User: The target is a helix-turn-helix transcriptional regulator from Microthrix.

Target sequence: MRAPSCRTTRVTLSVGYGLGGWCRLRSAVVARDRTRDRAVAEAFGARVRELRLERGMTQEGLAEAAEVHATFVSNLERGYRVPSLPTVLRVAAGLGVSAGRLVDGIEA

Starting antibody Fv: VH: QVQLVESGGGVVQPGRSLRLSCAASGFTISKYFMHWVRQAPGKGLEWVALIWLRSGNKYYSDSVKGRFTISRDNSKNTLYLQLKSLRPDDTAVYYCVGRSLGFSPGGGFHWGQGTLVTVSS VL: DIQMTQSPSSLSASIGDRVTITCRASRHSSLFLNWYQHKPGRAPKLLIYEADSLQAGVPSRFSGSGSGTDFTFTISSLQPEDFATYYCQQDLYKSLAFGGGTKVDIK

Predicted structure:
């Protein structure tokens, strides 16, 4: 049996058998849903901006409290970055809220 | 067990100076927002000053700006408030307050017991 | 500058009564409002943080609600140990802004 065109290596992991099915499944596992990631990044950034402004903070003040660069806060608030869990925890700490409150209502 | 213990209060004449100390145990003060808050007799709570996290930036209420100085000694885990040009309306119990970052079982705030400053002639 | 308008300034209530205290902030806040209990000779005790979150070890008869500029603190069934002065407090970047306090006397 010839290897599927999407290849590589392994063989095999092919689960069900059909070259197209296996390749599509593998592609789906690897590929992120960039539309959903962008929506999450934008919702998170908006929430960070909202809470920062309600606390009366500048972006520089939040960057200091969260131990990140000020440019990173600006990009985060604009939705240019999908936040990692460590980033969520540092920003929550910097804002003085629980991480649960920071992400509440954001749907993937 | 977080503990904050204030000291250095007393009776002083107007125009004189006094230094308050707040010894912290159970946490590292440079990782907290450290505040002073006071309560004059028969009055409510009034925020006085803040020293920021690791940067050590300092902020003051308008009522004390230019007369009081907040500081800390991280090697002694101790917060200070230097009170200069004291007035009778500075008479109050002075509290040391620690604000932790993020989620905390203590709810983010820790208060000392207070130290009394009385300014009278 | 932030002003916190707290009302009433005092009240009298019987054991078992529902007590309600309000606080209006001069600046919008969704989360950064706390409630404290203060008894003479003791440090203030945090009861409610983030507007409506109950501090560990605080009895469930205490609750907070509200967002924006209008906040409410409630004791659902007043107990003898609840005789105290209560404060709202907005936790700002460079300061803490306290309400004027509400003295709760038990009839």
């Amino acid at each position: 049996m010839r290897a599927p065109s999407c290849r590589t290596t392994r063989v095999t992991l092919s689960v069900g058998y059909g070259l197209g099915g296996w390749c599509r499944l593998r592609s789906a596992v690897v590929a992120r849903d960039r539309t959903r990631d962008r929506a999450v990044a934008e919702a998170f950034g908006a929430r960070v901006r909202e809470l920062r402004l309600e606390r009366g903070m500048t972006q520089e003040g939040l960057a200091e409290a969260a131990e990140v660069h000020a440019t990173f806060v600006s990009n985060l608030e604009r939705g240019y970055r999908v936040p990692s869990l460590p980033t969520v925890l540092r920003v929550a700490a910097g804002l003085g809220v629980s991480a649960g409150r920071l992400v509440d209502g954001i749907e993937a | 067990q977080v503990q904050l213990v204030e000291s250095g209060g007393g009776v002083v004449q107007p125009g004189r100076s006094l230094r308050l100390s707040c010894a912290a145990s159970g946490f590292t003060i440079s990782k907290y927002f450290m505040h002073w808050v006071r309560q004059a007799p028969g009055k409510g709570l009034e925020w006085v000053a803040l020293i920021w996290l690791r940067s050590g930036n300092k902020y003051y209420s308008d009522s004390v700006k230019g007369r009081f100085t907040i500081s800390r000694d991280n090697s002694k885990n101790t917060l200070y408030l230097q009170l200069k040009s004291l007035r009778p309306d500075d008479t109050a119990v002075y509290y040391c307050v620690g604000r932790s970052l993020g989620f905390s079982p203590g709810g983010g705030f820790h208060w000392g017991q207070g130290t009394l400053v009385t300014v009278s002639s | 500058d932030i002003q916190m308008t707290q009302s009433p300034s005092s009240l009298s209530a019987s054991i078992g009564d529902r007590v309600t205290i309000t606080c209006r902030a001069s600046r919008h806040s969704s989360l950064f409002l706390n409630w404290y209990q203060h008894k003479p000779g003791r440090a203030p005790k945090l009861l409610i943080y983030e507007a409506d979150s109950l501090q560990a070890g605080v009895p469930s008869r205490f609750s907070g609600s509200g967002s924006g500029t209008d906040f409410t603190f409630t004791i659902s069934s007043l107990q003898p140990e609840d005789f105290a002065t209560y404060y709202c407090q907005q936790d700002l970047y460079k300061s803490l802004a306290f309400g004027g306090g509400t003295k709760v006397d038990i009839k």

Model: All structures and binding effects here are computed predictions, not measurements.

User: With each chain numbered sequentially, H: and L: marking the antibody's heavy and light chains and target residues unprefixed, what does L:Arg27→Asp/L:Ser29→Pro/L:Ser30→Tyr do?

Model: It is predicted to weaken binding greatly. In CDR-L1, L:Ser30 hydrogen-bonds to Glu54 through both backbone and side chain, while the other two residues only graze the target. The variant has no reliable pose, so disruption of those bonds is only an inference.

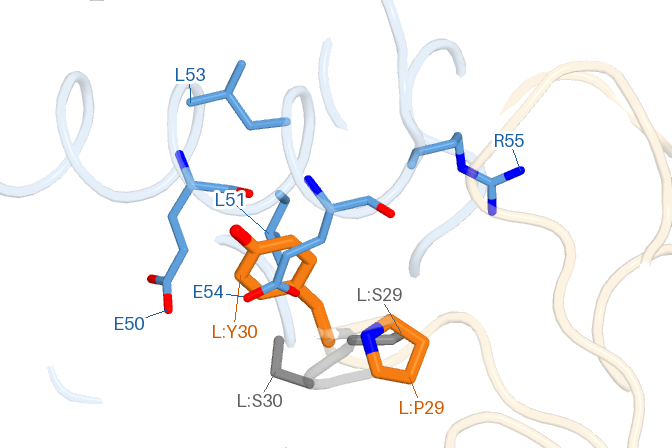
L:Ser30→Tyr/L:Ser29→Pro overlaid on the parent's pose near Glu54 and Arg55, with old side chains gray, new ones orange and target residues blue. Each close-up shows one of several predicted models, with close polar atoms joined by dashes; the text counts only contacts that most of the models share.

User: What about H:Gly102→Ala/L:Phe32→Met/L:Leu92→Val?

Model: Predicted binding falls sharply. L:Phe32 rests against Leu51, Glu54, Arg55 and Val97, whereas the other two make marginal contact. The variant cannot be placed confidently; flexible methionine may substitute poorly for the flat ring.

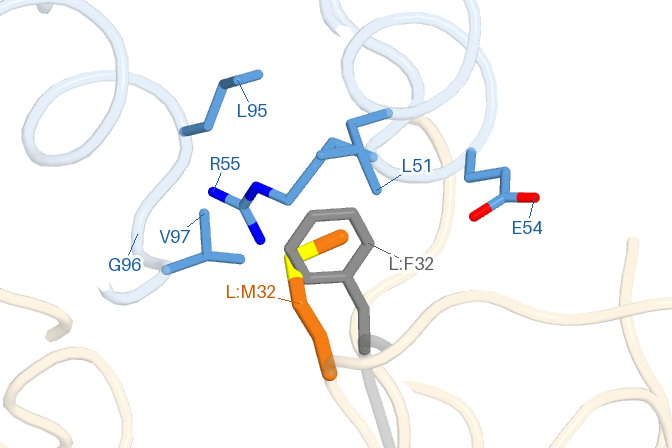
L:Phe32→Met beside Leu51, Arg55 and Val97.

User: And L:His28→Tyr/L:Ser29→Ile/L:Ser30→Val?

Model: Much weaker binding is predicted. All three original residues lie by Glu54, but only L:Ser30 bonds to it. Valine lacks the hydroxyl, a plausible cause, though no dependable structure emerges.

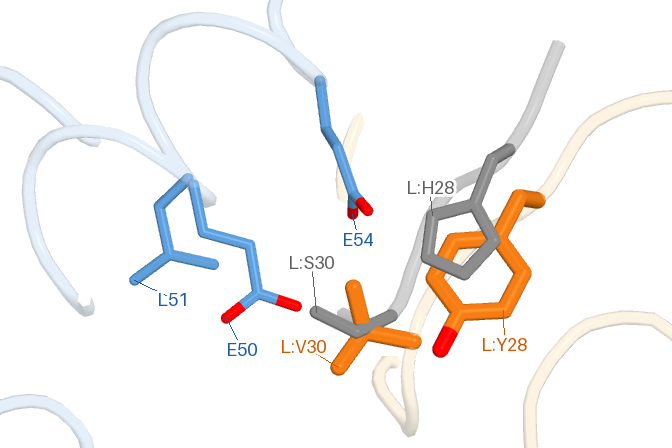
L:Ser30→Val/L:His28→Tyr near Leu51 and Glu54.

User: How does H:Leu53→Met/L:Phe32→Leu/L:Tyr93→Ile fare?

Model: This trial is predicted to weaken binding severely. It alters three packing sites: H:Leu53 on Ala65, the L:Phe32 ring, and L:Tyr93 on Gly56, Met57 and Gly61. Losing two aromatics may cost surface fit, but the new contacts are uncertain.

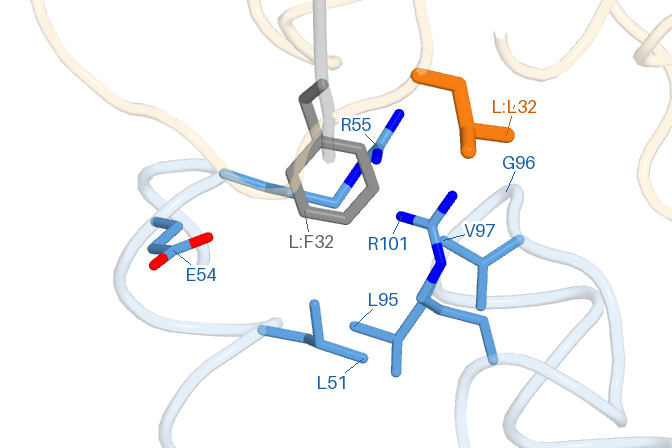
L:Phe32→Leu among Leu51, Glu54, Arg55 and Val97.

User: What comes of H:Leu101→Phe/L:Leu92→Phe/L:Tyr93→Arg?

Model: It is predicted to strengthen binding and becomes the parent. In CDR-L3, L:Phe92 lies against Arg55 and Gly56, where leucine hardly reached the target. L:Arg93 keeps the backbone-to-backbone bond with Arg55 but gives up Met57 and Gly61, and H:Phe101 still meets Ala93. The added packing may offset L:Asp91 losing its salt bridge and hydrogen bond to Arg55, although no mutation is isolated.

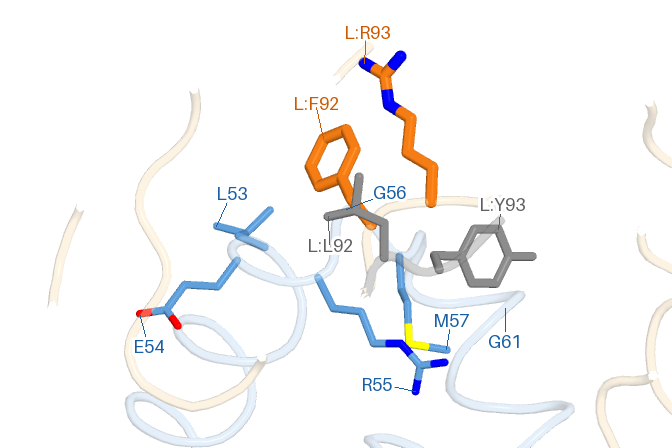
L:Tyr93→Arg/L:Leu92→Phe by Arg55, Gly56 and Met57.

User: What does H:Arg54→Asn/H:Ser55→Thr/L:Ser30→Arg do?

Model: Binding is expected to weaken greatly. In the parent's CDR-H2, H:Arg54 forms a salt bridge with Glu67 and H:Ser55 hydrogen-bonds to Glu64. Asparagine removes that charge, and arginine may be too long to copy L:Ser30's bonds to Glu54. No trustworthy pose confirms this.

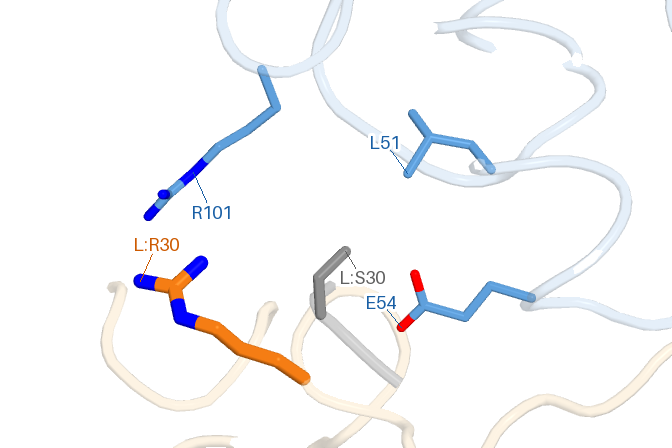
L:Ser30→Arg near Leu51, Glu54 and Arg101.

User: And H:Phe33→Glu/L:Phe92→Leu/L:Arg93→Phe?

Model: The prediction is far weaker binding. All three sites border Arg55, with H:Phe33 in CDR-H1 only brushing it. L:Phe92's packing may be missed, but the variant's placement is unresolved and the cause unclear.

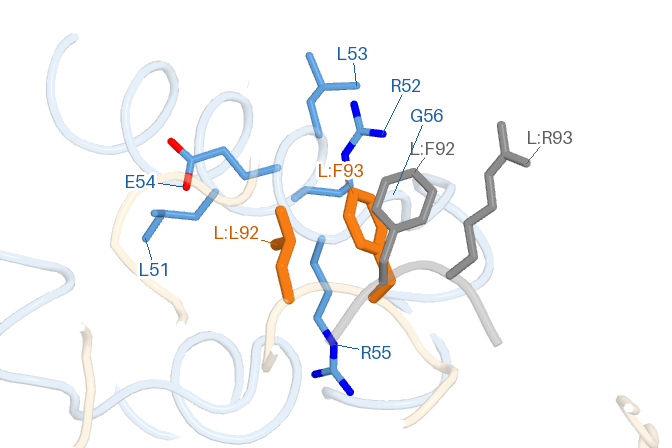
L:Phe92→Leu/L:Arg93→Phe overlaid on the parent's pose by Arg55 and Gly56.

User: How about H:Gly102→Tyr/L:Phe92→Glu/L:Arg93→Gly?

Model: Modelled binding drops steeply. H:Tyr102 reaches Glu67 and L:Asp91 regains its salt bridge, but both mutated CDR-L3 residues lose their packing. The backbone bond to Arg55 disappears, as does L:Ser30's to Glu54. Glycine may leave the loop too flexible.

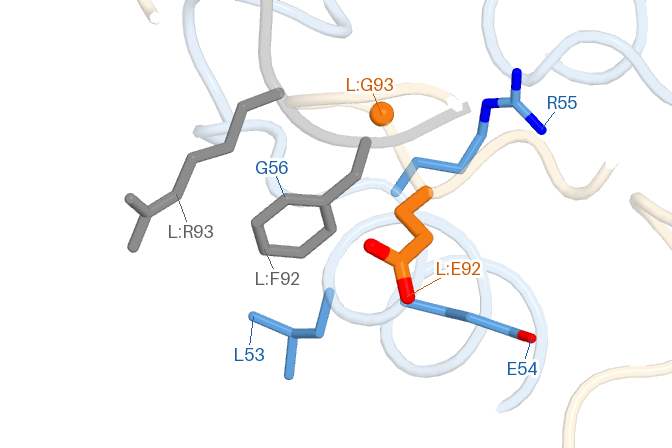
L:Phe92→Glu/L:Arg93→Gly beside Glu54, Arg55 and Gly56.

User: What happens with H:Phe103→Ile/L:Ser30→Gly/L:Phe32→Trp?

Model: These mutations are predicted to weaken binding greatly, leaving no convincing pose. H:Phe103 has no stable contact to lose. Glycine removes the hydroxyl bonded to Glu54, and tryptophan may crowd the site between Leu51 and Val97.

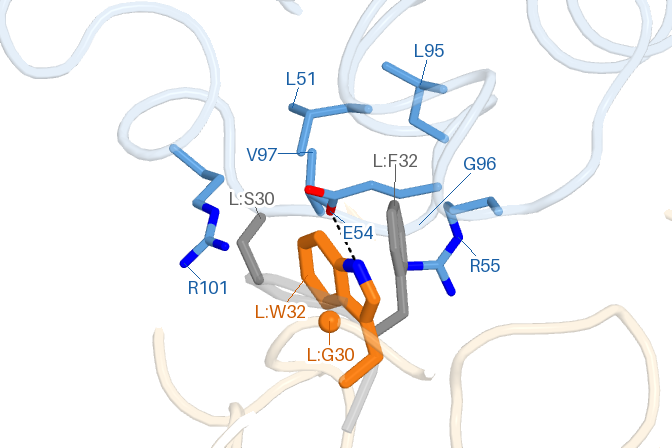
L:Phe32→Trp/L:Ser30→Gly near Leu51, Glu54 and Val97.

User: And H:Gly102→Val/L:Leu31→Ser/L:Glu50→Val?

Model: A large loss of binding is predicted. L:Glu50 in CDR-L2 pairs with Arg101 and hydrogen-bonds to Ser98, while L:Leu31 covers Leu51, Val97 and Arg101. The new arrangement is uncertain, but a nonpolar residue at the charged site and a polar one at the greasy site probably suit neither.

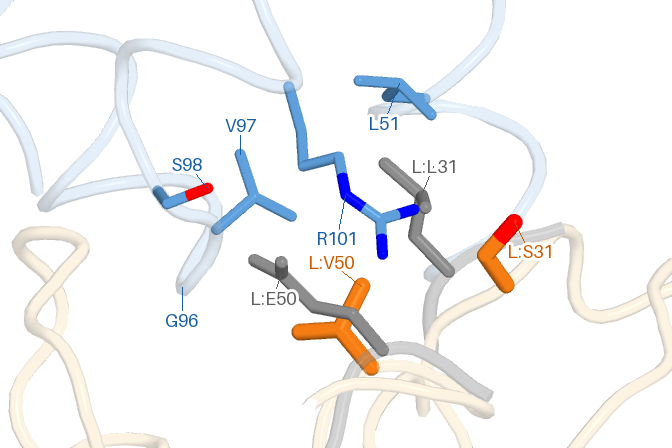
L:Glu50→Val/L:Leu31→Ser overlaid on the parent's pose by Val97, Ser98 and Arg101.

User: What of H:Arg54→Asn/H:Ser100→Asp/H:Phe101→Leu?

Model: It is predicted to weaken binding. H:Asn54 only skims Glu67, so the lost salt bridge is the likeliest cause. In CDR-H3, H:Leu101 preserves the Ala93 contact, and H:Asp100, like the serine, makes no lasting contact.

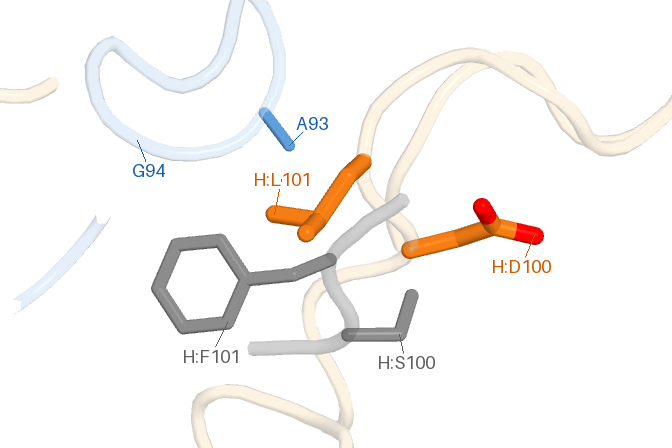
H:Phe101→Leu/H:Ser100→Asp near Ala93 and Gly94.

User: How does H:Phe33→Glu/H:Gly108→Tyr/L:Arg93→Phe fare?

Model: Stronger binding is predicted, making this the parent. H:Glu33 gains a salt bridge to Arg55, and L:Asp91 recovers its own. L:Phe93 keeps the backbone bond and adds Met57 packing, while H:Arg99 settles against Arg55 and H:Phe101 against Ala65. H:Tyr108 has no steady contact. Adding an acid and removing a positive charge plausibly suits Arg55, yet the same two mutations fared badly alongside L:Phe92→Leu, so context matters.

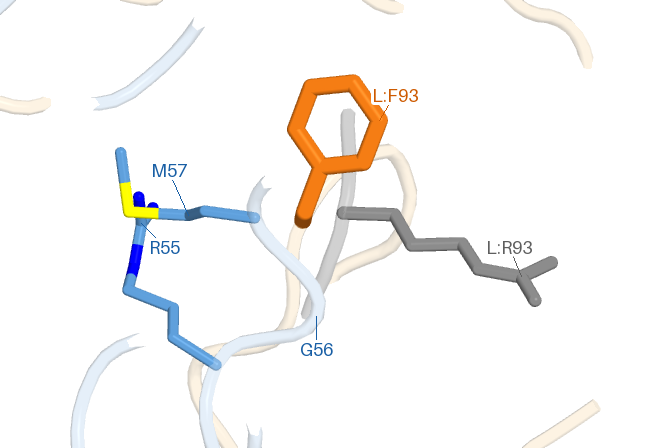
L:Arg93→Phe beside Arg55, Gly56 and Met57.

User: What about H:Glu33→Asp/L:Leu31→Tyr/L:Ser53→Tyr?

Model: Computed binding weakens drastically, with no reliable pose. The shorter aspartate may not reach Arg55. The tyrosines may crowd Arg101, where L:Leu31 packs and L:Ser53 forms a hydrogen bond.

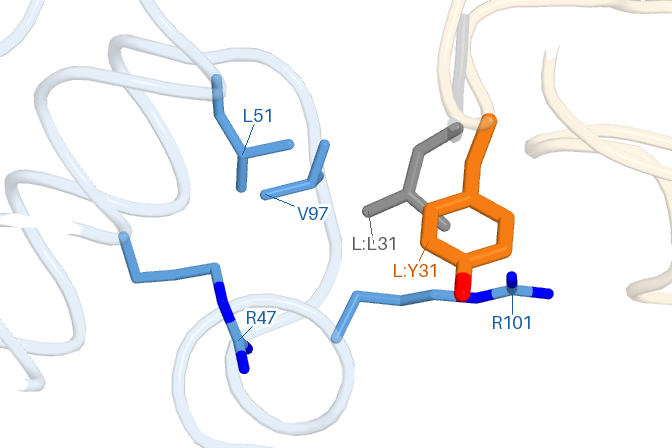
L:Leu31→Tyr among Arg47, Leu51, Val97 and Arg101.

User: And H:Arg54→Tyr/H:Ser55→His/H:Gly106→His?

Model: This is predicted to weaken binding greatly. In this parent, H:Arg54 and H:Ser55 both bond to Glu64 through their backbones. Those bonds vanish, along with H:Phe101's Ala93 contact. H:Tyr54 leans on Glu64 and hydrogen-bonds to Glu67, apparently too little compensation, and H:His106 does not engage the target.

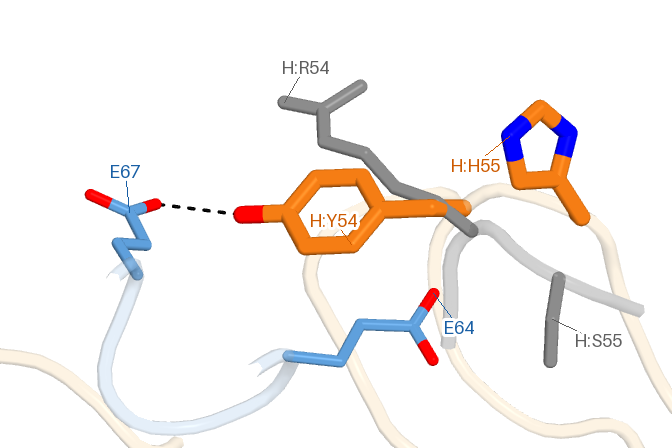
H:Arg54→Tyr/H:Ser55→His by Glu64 and Glu67.

User: What does H:Ser55→Lys/H:Arg99→Lys/L:Phe93→Ala do?

Model: Predicted binding is essentially unchanged, so the parent stays. H:Lys55 retains the backbone bond to Glu64 and adds packing there. L:Ala93 holds its Arg55 backbone bond and Met57 contact but loses Gly56. H:Lys99 drops the bond to Gly96, while L:Glu50 gains contact with Val97. The surviving backbone bonds may explain the tolerance.

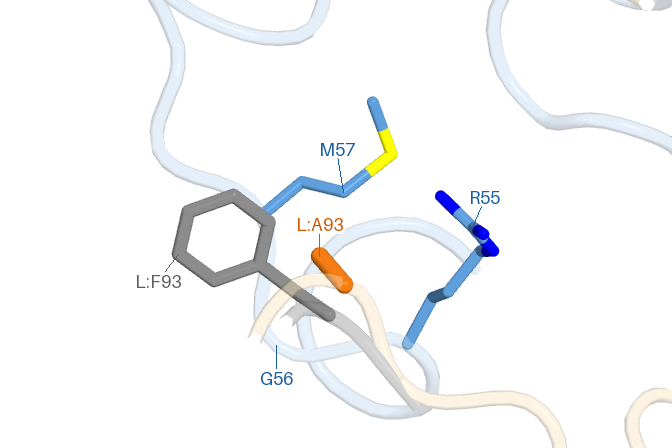
L:Phe93→Ala near Arg55, Gly56 and Met57.

User: And H:Phe109→Gly/L:Leu33→Phe/L:Phe92→Leu?

Model: It is predicted to strengthen binding and is carried forward. Neither H:109 nor L:33 steadily touches the target before or after, and L:Leu92 reduces packing to a graze. CDR-H3 contacts shift: H:Pro105 now meets Gly96 and Val97, H:Arg99 packs against Gly96 instead of Arg55, and H:Phe101 leaves Ala65 and Ala93. An indirect reshaping of that loop may be responsible.

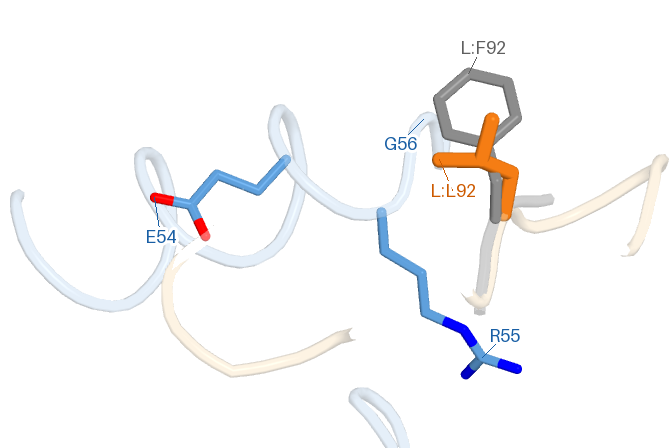
L:Phe92→Leu beside Glu54, Arg55 and Gly56.

User: Which design is best overall?

Model: That one, predicted to bind far more strongly than the start. It carries H:Phe33→Glu/H:Leu101→Phe/H:Gly108→Tyr/H:Phe109→Gly/L:Leu33→Phe/L:Tyr93→Phe, with L:Leu92 restored.

Final sequence: VH: QVQLVESGGGVVQPGRSLRLSCAASGFTISKYEMHWVRQAPGKGLEWVALIWLRSGNKYYSDSVKGRFTISRDNSKNTLYLQLKSLRPDDTAVYYCVGRSFGFSPGGYGHWGQGTLVTVSS VL: DIQMTQSPSSLSASIGDRVTITCRASRHSSLFFNWYQHKPGRAPKLLIYEADSLQAGVPSRFSGSGSGTDFTFTISSLQPEDFATYYCQQDLFKSLAFGGGTKVDIK

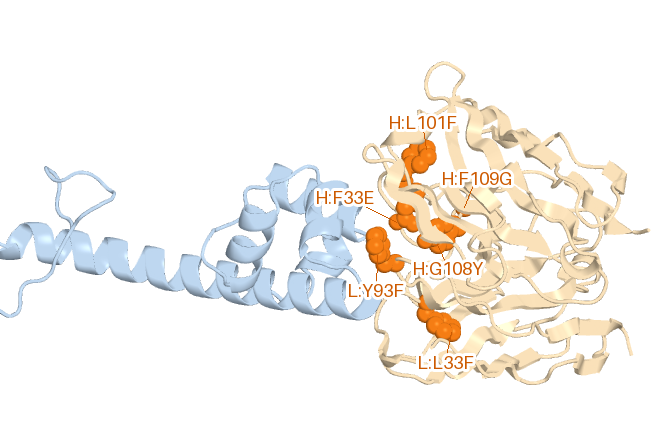
The final complex, with the target pale blue, the binder pale orange and side chains that differ from the start as orange spheres.

User: What does this target want from a binder?

Model: The predictions favor acids facing its arginines. In the confidently modelled final interface, H:Glu33 and L:Asp91 pair with Arg55, which also hydrogen-bonds to H:Tyr108. L:Glu50 and L:Asp52 pair with Arg101, supported by L:Ser53.

The target's glutamates favor hydrogen-bond donors: small L:Ser30 at Glu54, H:Trp52 and H:Ser55 at Glu64, and positive H:Arg54 at Glu67. Nonpolar L:Leu31, L:Phe32 and H:Pro105 cover the patch around Val97, and L:93 accepts several side chains while keeping its backbone bond to Arg55.

The predictions disfavor replacing L:Ser30, L:Leu31, L:Phe32, L:Glu50 or H:Arg54, enlarging H:Gly102, or putting glycine at L:93. Every trial combines mutations, so these single-position preferences remain inferences.